Designing a nanobody against a phage coil-containing protein

A helical surface that mixes charged and oily side chains poses a chemical problem: a binder must cover the nonpolar parts while accommodating the charges beside them. Here arginines and glutamates lie among phenylalanine, leucine and alanine on a coil-containing protein from an unclassified Caudoviricetes phage. All structures and binding outcomes below are computed, with nothing measured at the bench.

Target sequence: MKIKPAIRTEKEIEQIVAGVGGTWVKARNARKKLTDWSNALLEEEINLQRSMIRKSRADGAKEGDLRCHFAEITRLELQKL

Starting nanobody: QVQLVESGGGVVQAGGSLRLSCAASGSTSGDKIIAWYRQAPGNVRRLVAAIYTFFNIPNYEDSVRGRFTISRDNAENTVSLQMNSLKPEDTAIYYCNVLVLDDDGRITRSSWGQGTQVTVSS

The predicted pose of the binder on its target:
């Protein structure tokens, strides 16, 4: 089975790991790989929000204009495994 | 470093209420995401509720929405979790977590509390 990088919930990861088969070591390694990919993609999205904050501040944005970016960072951070 | 003190856990009958508190101290200047997680026996630690304190932006797991309320106190370093309509399924160790953010939204410090037991008997 070809496994692609994606943002995944714990349930999605465990479903994929259950389908891998094989030893406990194989299952552990697959789980780690899927977790690391999901967290890395989440971090990329968070960095995009950070770039938007910087650009908005440079463009003269007020504190209230930044609320949506901090809300999105919060949502993304809470999805990390 | 940021240090967390959790309080308010205990034993309560189903349908009852408890209020958990999480107080952050130490290097706490900056905006914060303060979150409650819980871990039931045999399960992984899972998010319950979180708040971005500066903008007062709450987030809830679906199973607690409408029953639990996360709020910040006027001191801004203390976050409370009001837990109403408690069920035996809410039994777990509850952990507080803090993420301190800079002005660009970067995490500069993080810490976990030691946990507080909540037991809901039927």

Numbering is sequential along each chain, not by an antibody scheme, and residues are the binder's unless marked as the target's. Each variant is built on and compared with the template, the best design so far.

1. In CDR3, Asp103 makes a backbone hydrogen bond to target Arg57, while Arg106 rests on target Arg50, near that residue's positive charge and that of target Arg54. Does serine in place of Asp103, with lysine in place of Arg106, enhance binding? Prediction: Yes, and this becomes the template. Ser103 keeps the bond, Lys106 meets target Arg50 without the close like charges, and Asp104 gains a salt bridge to target Arg57. Reduced repulsion may help, though neither substitution is isolated.

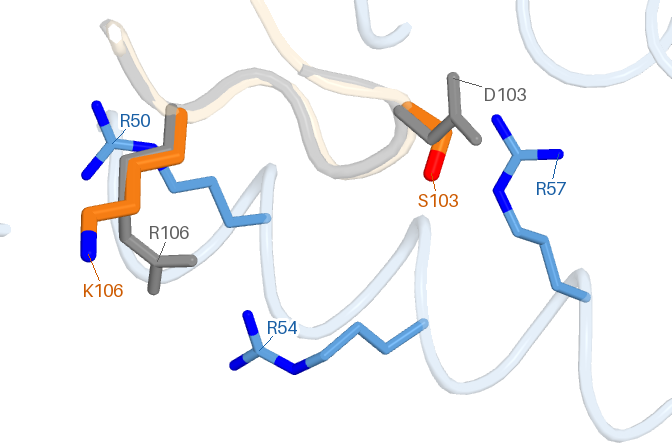
Serine in place of Asp103 and lysine in place of Arg106 near target Arg50, Arg54 and Arg57, with old side chains gray, new ones orange and target residues blue. Here and below, any dashes link polar atoms that lie close in one sampled model; the text counts only contacts that most of the models share.

2. Phe54, in CDR2, has no steady contact in this template. In which direction does lysine in its place push binding? Prediction: Upward, and the substitution is carried forward. Lys54 forms a salt bridge with target Glu63. This apparently outweighs its nearness to positive target Arg57 and the lost packing of Phe55 on target Leu66 and Leu101 on target Phe70.

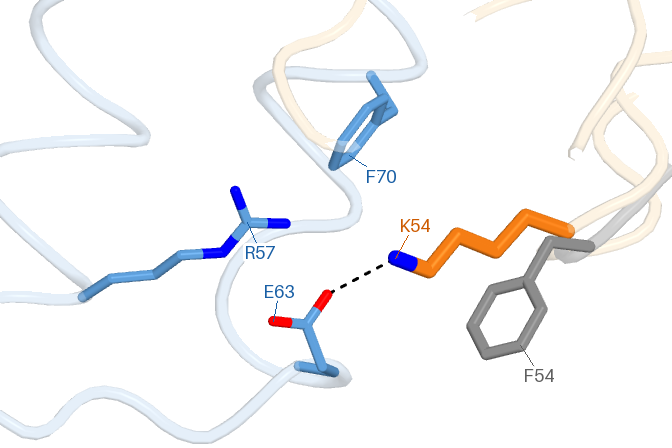
Lysine in place of Phe54, with target Arg57, Glu63 and Phe70.

3. Asp104 lies against target Arg54 and pairs with target Arg57. Is asparagine in its place a downgrade? Prediction: No, essentially a lateral move, and the template stays. Asn104 hydrogen-bonds to target Arg57, suggesting that a neutral polar partner can stand in for the charge.

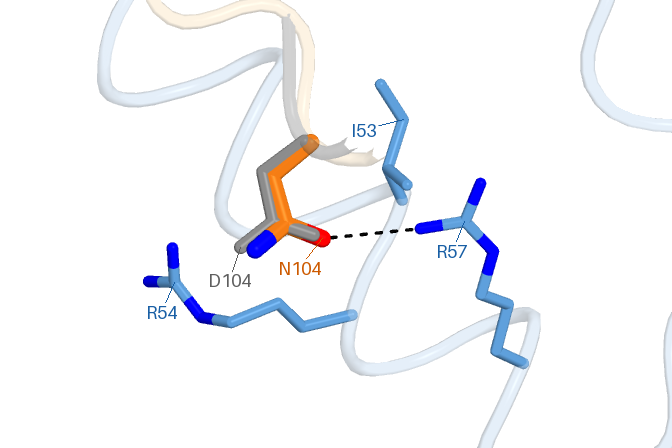
Asparagine in place of Asp104, with target Ile53, Arg54 and Arg57.

4. Tyr52 in CDR2 covers target Phe70 and Thr74, while Arg109 in CDR3 has no lasting contact. Is binding impaired by isoleucine in place of Tyr52 plus glycine in place of Arg109? Prediction: Yes, severely. Ile52 touches target Ala71 and Thr74, and Ile33 leaves target Glu77. Lost aromatic packing or a loop loosened by glycine could be responsible.

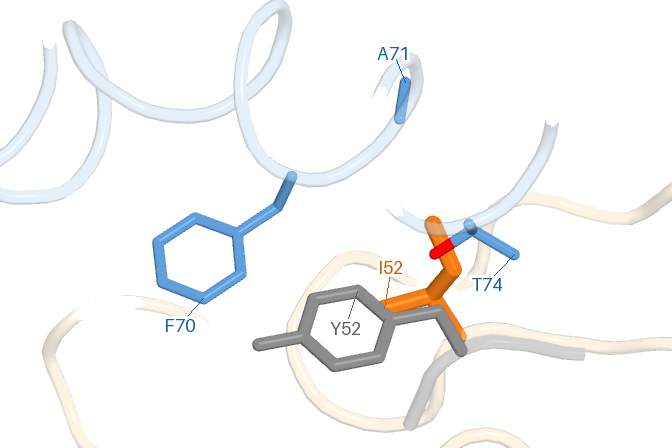
Isoleucine in place of Tyr52, with target Phe70, Ala71 and Thr74.

5. Tyr52 sits on target Phe70 and Thr74, and Ile107 in CDR3 on target Glu77. Is phenylalanine in place of Tyr52, with valine in place of Ile107, better, worse or a tie? Prediction: Better, giving a new template. Those contacts persist, Lys54 reaches target Phe70, and Phe55 regains target Leu66. Slightly smaller side chains may seat more closely, but the credit belongs to the pair.

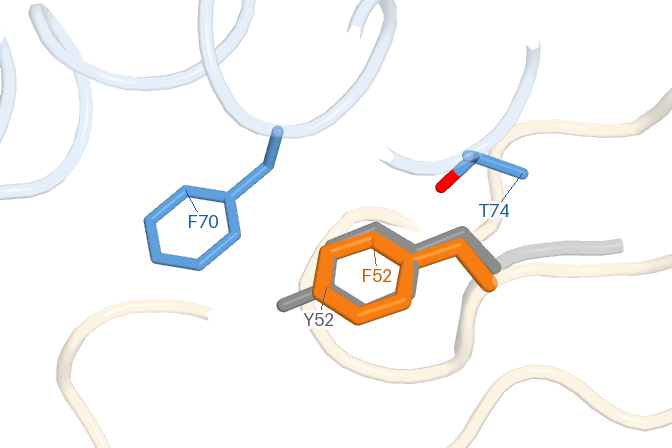
Phenylalanine in place of Tyr52, with target Phe70 and Thr74.

6. Ala50 in CDR2 touches target Leu78. Is binding worse or better with leucine in its place? Prediction: Far worse. No reliable bound arrangement emerges, perhaps because leucine needs more room than this spot offers.

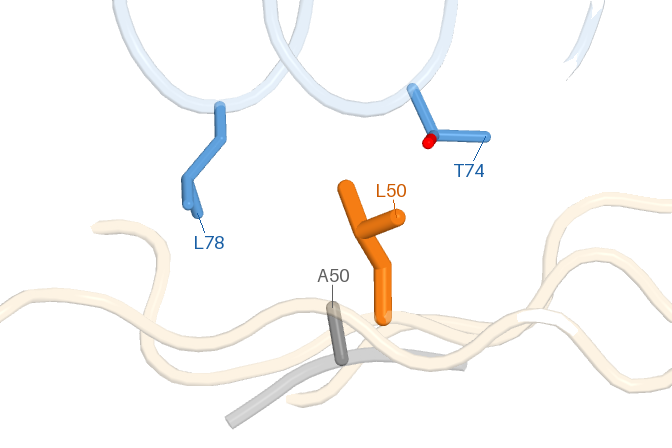
Leucine in place of Ala50, with target Thr74 and Leu78.

7. Phe55 in CDR2 nestles among target Glu63, Leu66, Arg67 and Phe70, with a backbone hydrogen bond to that arginine. Asp104 now forms salt bridges with target Arg54 and Arg57. Does glutamate in place of Phe55, with glycine in place of Asp104, enhance binding? Prediction: No, it greatly reduces binding. The binder shifts, leaving Glu55 grazing target Lys33 and Gly104 grazing target Asp36. Losing the ring and the salt bridges together probably unseats it.

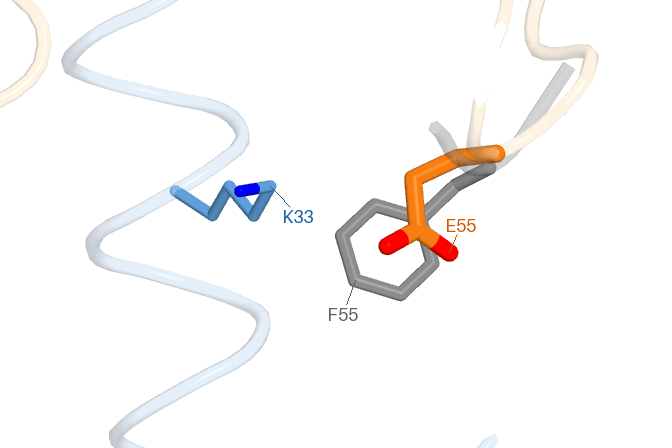
Glutamate in place of Phe55 near target Lys33, with the old binder laid onto the new pose.

8. Ser103 makes a backbone hydrogen bond to target Arg57. In which direction does glycine in its place push binding? Prediction: Nowhere much, so Ser103 stays. The bond survives, presumably because it needs no side chain here, although Phe55 loses target Leu66 and Asp104 its salt bridge to target Arg54.

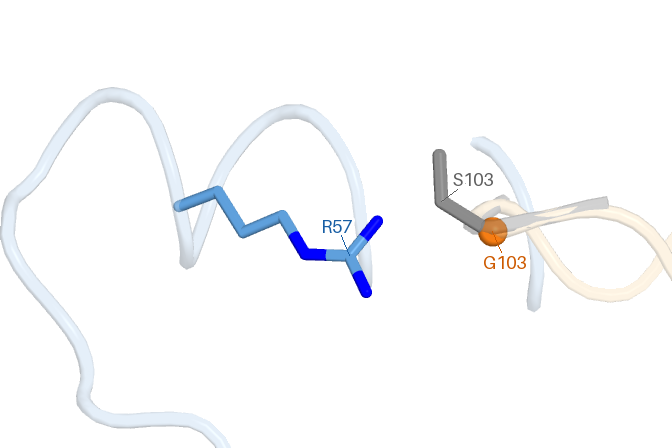
Glycine in place of Ser103, with target Arg57.

9. Ile57 in CDR2 leans on target Arg67 and Ala71, and Val107 on target Glu77. Is leucine in place of Ile57, with methionine in place of Val107, a downgrade? Prediction: Yes, a large one. The binder cannot be placed with confidence. Both positions remain nonpolar, which suggests a problem of shape at one or both.

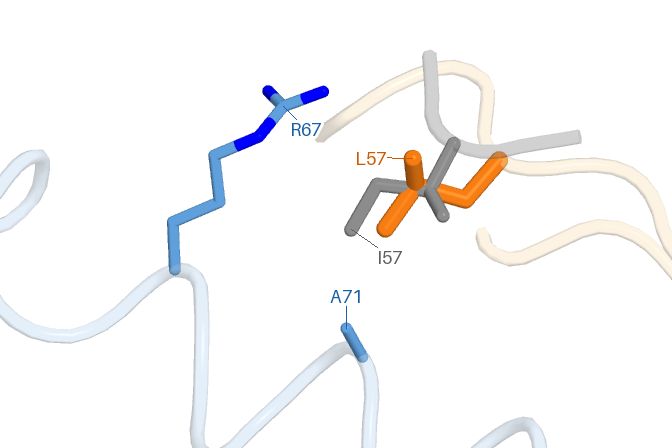
Leucine in place of Ile57, with target Arg67 and Ala71.

10. Phe55 contacts target Glu63, Leu66, Arg67 and Phe70. Is binding impaired by alanine in its place? Prediction: Yes, heavily. No dependable complex appears, probably because a methyl group cannot fill the space the ring occupies.

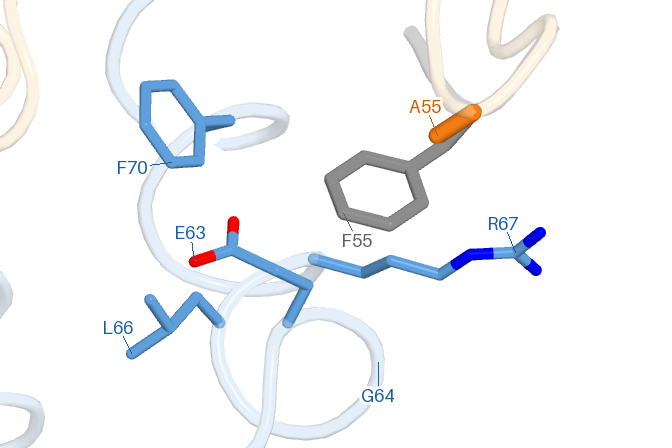
Alanine in place of Phe55, with target Glu63, Leu66, Arg67 and Phe70.

11. Asp104 pairs with target Arg54 and Arg57. Is lysine in its place better, worse or a tie? Prediction: Worse, by a wide margin. The binder docks differently, with Lys104 just brushing target Lys32 and Asp36. Repulsion from the target's arginines is the likely cause.

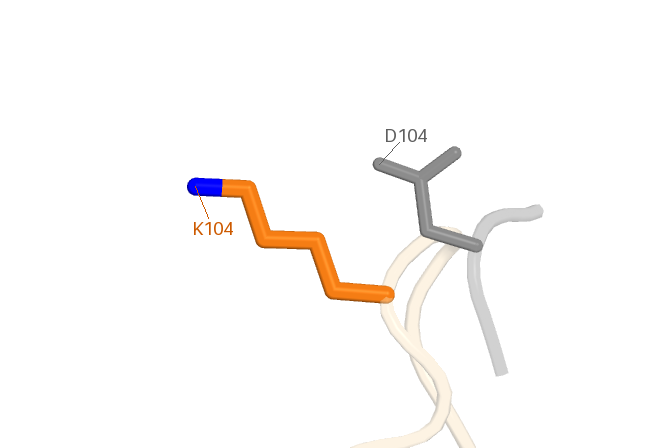
Lysine in place of Asp104, with the old binder laid onto the new pose.

12. Ile57 meets target Arg67 and Ala71, while Gly105 in CDR3 skims target Arg50, Phe70 and Ile73. Is binding worse or better with valine in place of Ile57 and threonine in place of Gly105? Prediction: Much worse. Thr105 hydrogen-bonds to target Arg50 and presses against target Phe70 and Ile73. However, Val57 hardly reaches target Arg67, Phe55 loses its backbone bond there, and Ile33 leaves target Glu77. Gains in one loop may come at the others' expense.

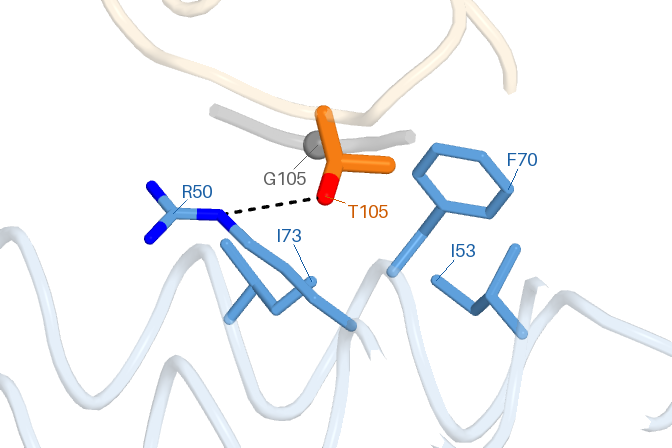
Threonine in place of Gly105, with target Arg50, Ile53, Phe70 and Ile73.

13. Lys54 pairs with target Glu63 and lies along target Phe70. Does leucine in its place enhance binding? Prediction: No, it sharply reduces binding. Leu54 finds no steady partner, and Phe55 loses target Glu63 and Leu66, suggesting that the salt bridge helps position this loop.

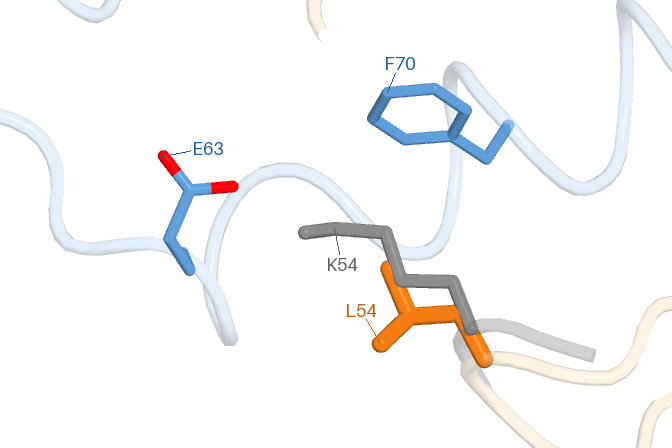
Leucine in place of Lys54, with target Glu63 and Phe70.

14. Phe55 fits against target Glu63, Leu66, Arg67 and Phe70. In which direction does serine in its place push binding? Prediction: Steeply downward. Ser55 only grazes target Arg67, Ile57 loses target Ala71, and Asp104 trades target Arg54 for a backbone bond to target Arg50. A small polar group seems unable to replace the ring's packing.

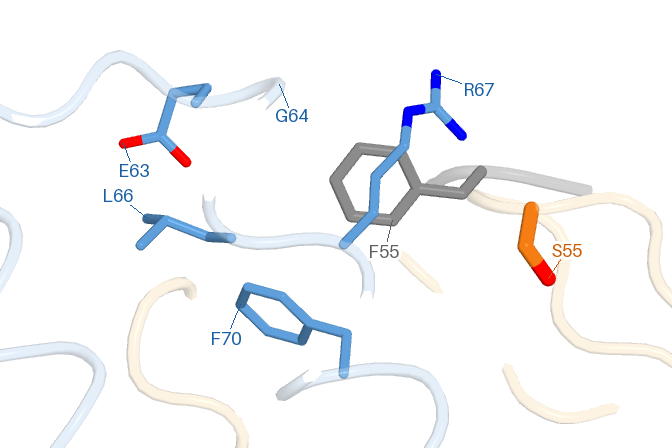
Serine in place of Phe55, with target Glu63, Leu66, Arg67 and Phe70.

15. Ile33 in CDR1 covers target Thr74 and Glu77, and Ile57 covers target Arg67 and Ala71. Is asparagine in place of Ile33, with tyrosine in place of Ile57, a downgrade? Prediction: Yes, a severe one. The binder shifts: Asn33 scarcely meets target Thr74, Tyr57 holds no steady contact, and Lys54 loses its salt bridge. Added polarity, added bulk or both may be responsible.

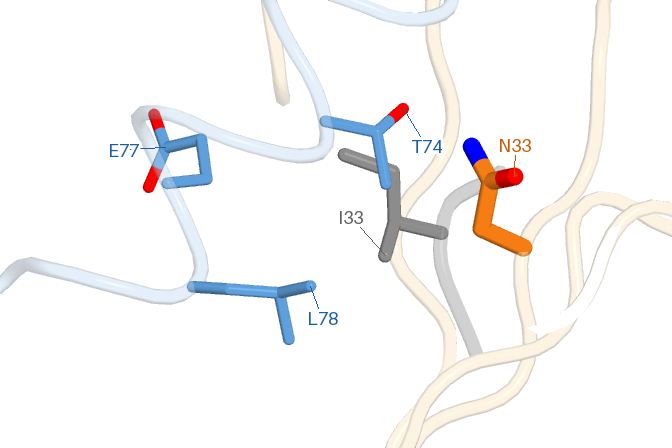
Asparagine in place of Ile33, with target Thr74, Glu77 and Leu78.

16. Ser103 holds target Arg57 by a backbone hydrogen bond. Is binding impaired by alanine in its place? Prediction: No, it is about the same, and the template stands. Ala103 keeps the bond, again suggesting that the serine hydroxyl is dispensable.

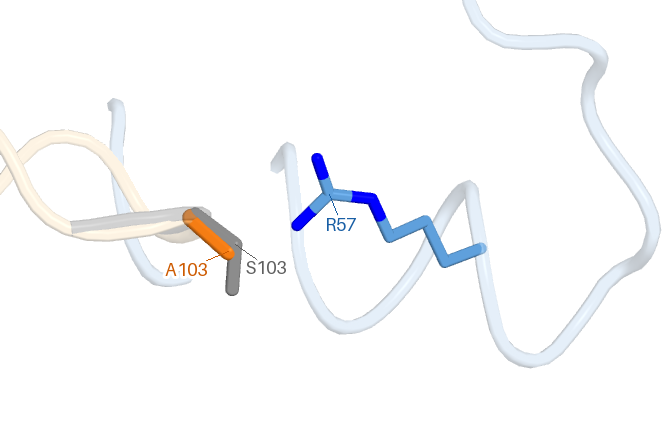
Alanine in place of Ser103, with target Arg57.

17. Lys54 engages target Glu63 and Phe70, and Ser103 target Arg57. Is leucine in place of Lys54, with aspartate in place of Ser103, better, worse or a tie? Prediction: Far worse. The binder relocates, putting Leu54 against target Lys33 and Trp37 and giving Asp103 a backbone bond to target Lys32. Leu54 alone is already very costly, so the aspartate's share is unclear.

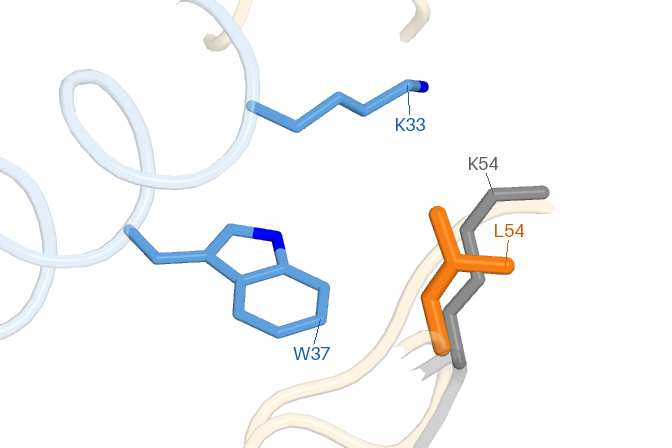
Leucine in place of Lys54 near target Lys33 and Trp37, with the old binder laid onto the new pose.

18. Lys54 and Phe55 both contact target Glu63 and Phe70, and the ring also meets target Leu66 and Arg67. Is binding worse or better with arginine in place of Lys54 and histidine in place of Phe55? Prediction: Worse. Arg54 keeps the lysine's contacts, whereas His55 retains only packing against target Arg67. The smaller, more polar ring is the likelier cause, though it is not tested alone.

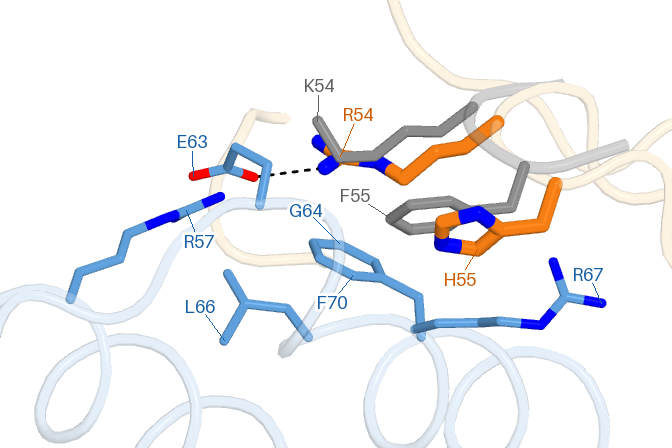
Arginine in place of Lys54 and histidine in place of Phe55, with target Arg57, Glu63, Leu66, Arg67 and Phe70.

19. Val107 rests on target Glu77. Does serine in its place enhance binding? Prediction: No, binding falls greatly. Ser107 hydrogen-bonds to that glutamate, while Phe55 loses target Leu66 and Asp104 its salt bridge to target Arg54. A hydrogen bond that competes with water probably cannot repay the lost nonpolar packing.

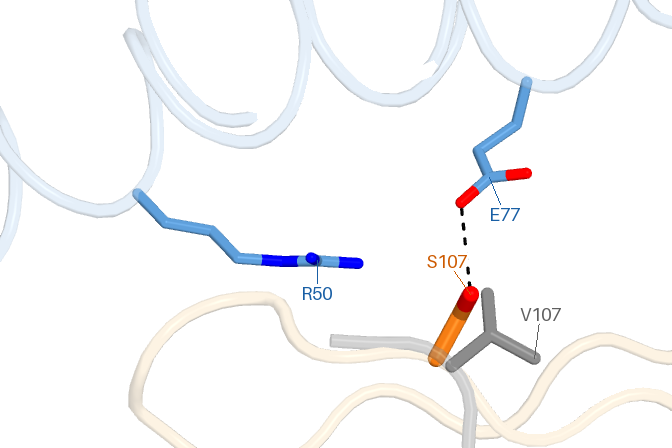
Serine in place of Val107, with target Arg50 and Glu77.

The best design is variant 5, which carries Phe52, Lys54, Ser103, Lys106 and Val107. It is predicted to bind far better than the start, with a confidently modelled interface.

Final sequence: QVQLVESGGGVVQAGGSLRLSCAASGSTSGDKIIAWYRQAPGNVRRLVAAIFTKFNIPNYEDSVRGRFTISRDNAENTVSLQMNSLKPEDTAIYYCNVLVLDSDGKVTRSSWGQGTQVTVSS

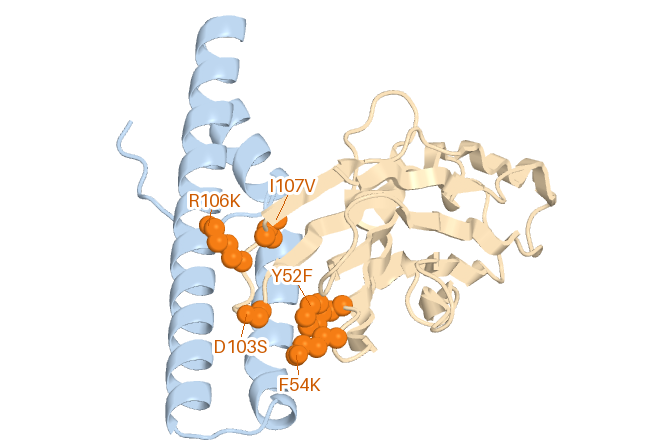
The final complex, with the target pale blue, the binder pale orange and side chains that differ from the start as orange spheres.

Against this target, the predictions favor a closely fitted nonpolar core: aromatic Phe52 and Phe55 around target Phe70, small Ala50 against target Leu78, and branched Ile33, Ile57 and Val107 along the same helical stretch. The evidence for positions 33, 52 and 57 comes only from paired substitutions.

Around that core, they favor a positive side chain at binder position 54 for target Glu63, and aspartate or asparagine at 104 for target Arg57. Position 103 accepts serine, alanine or glycine, and Lys106 rests on target Arg50. The choices to avoid are a small or polar residue at 55, leucine at 50 or 54, lysine at 104 and serine at 107.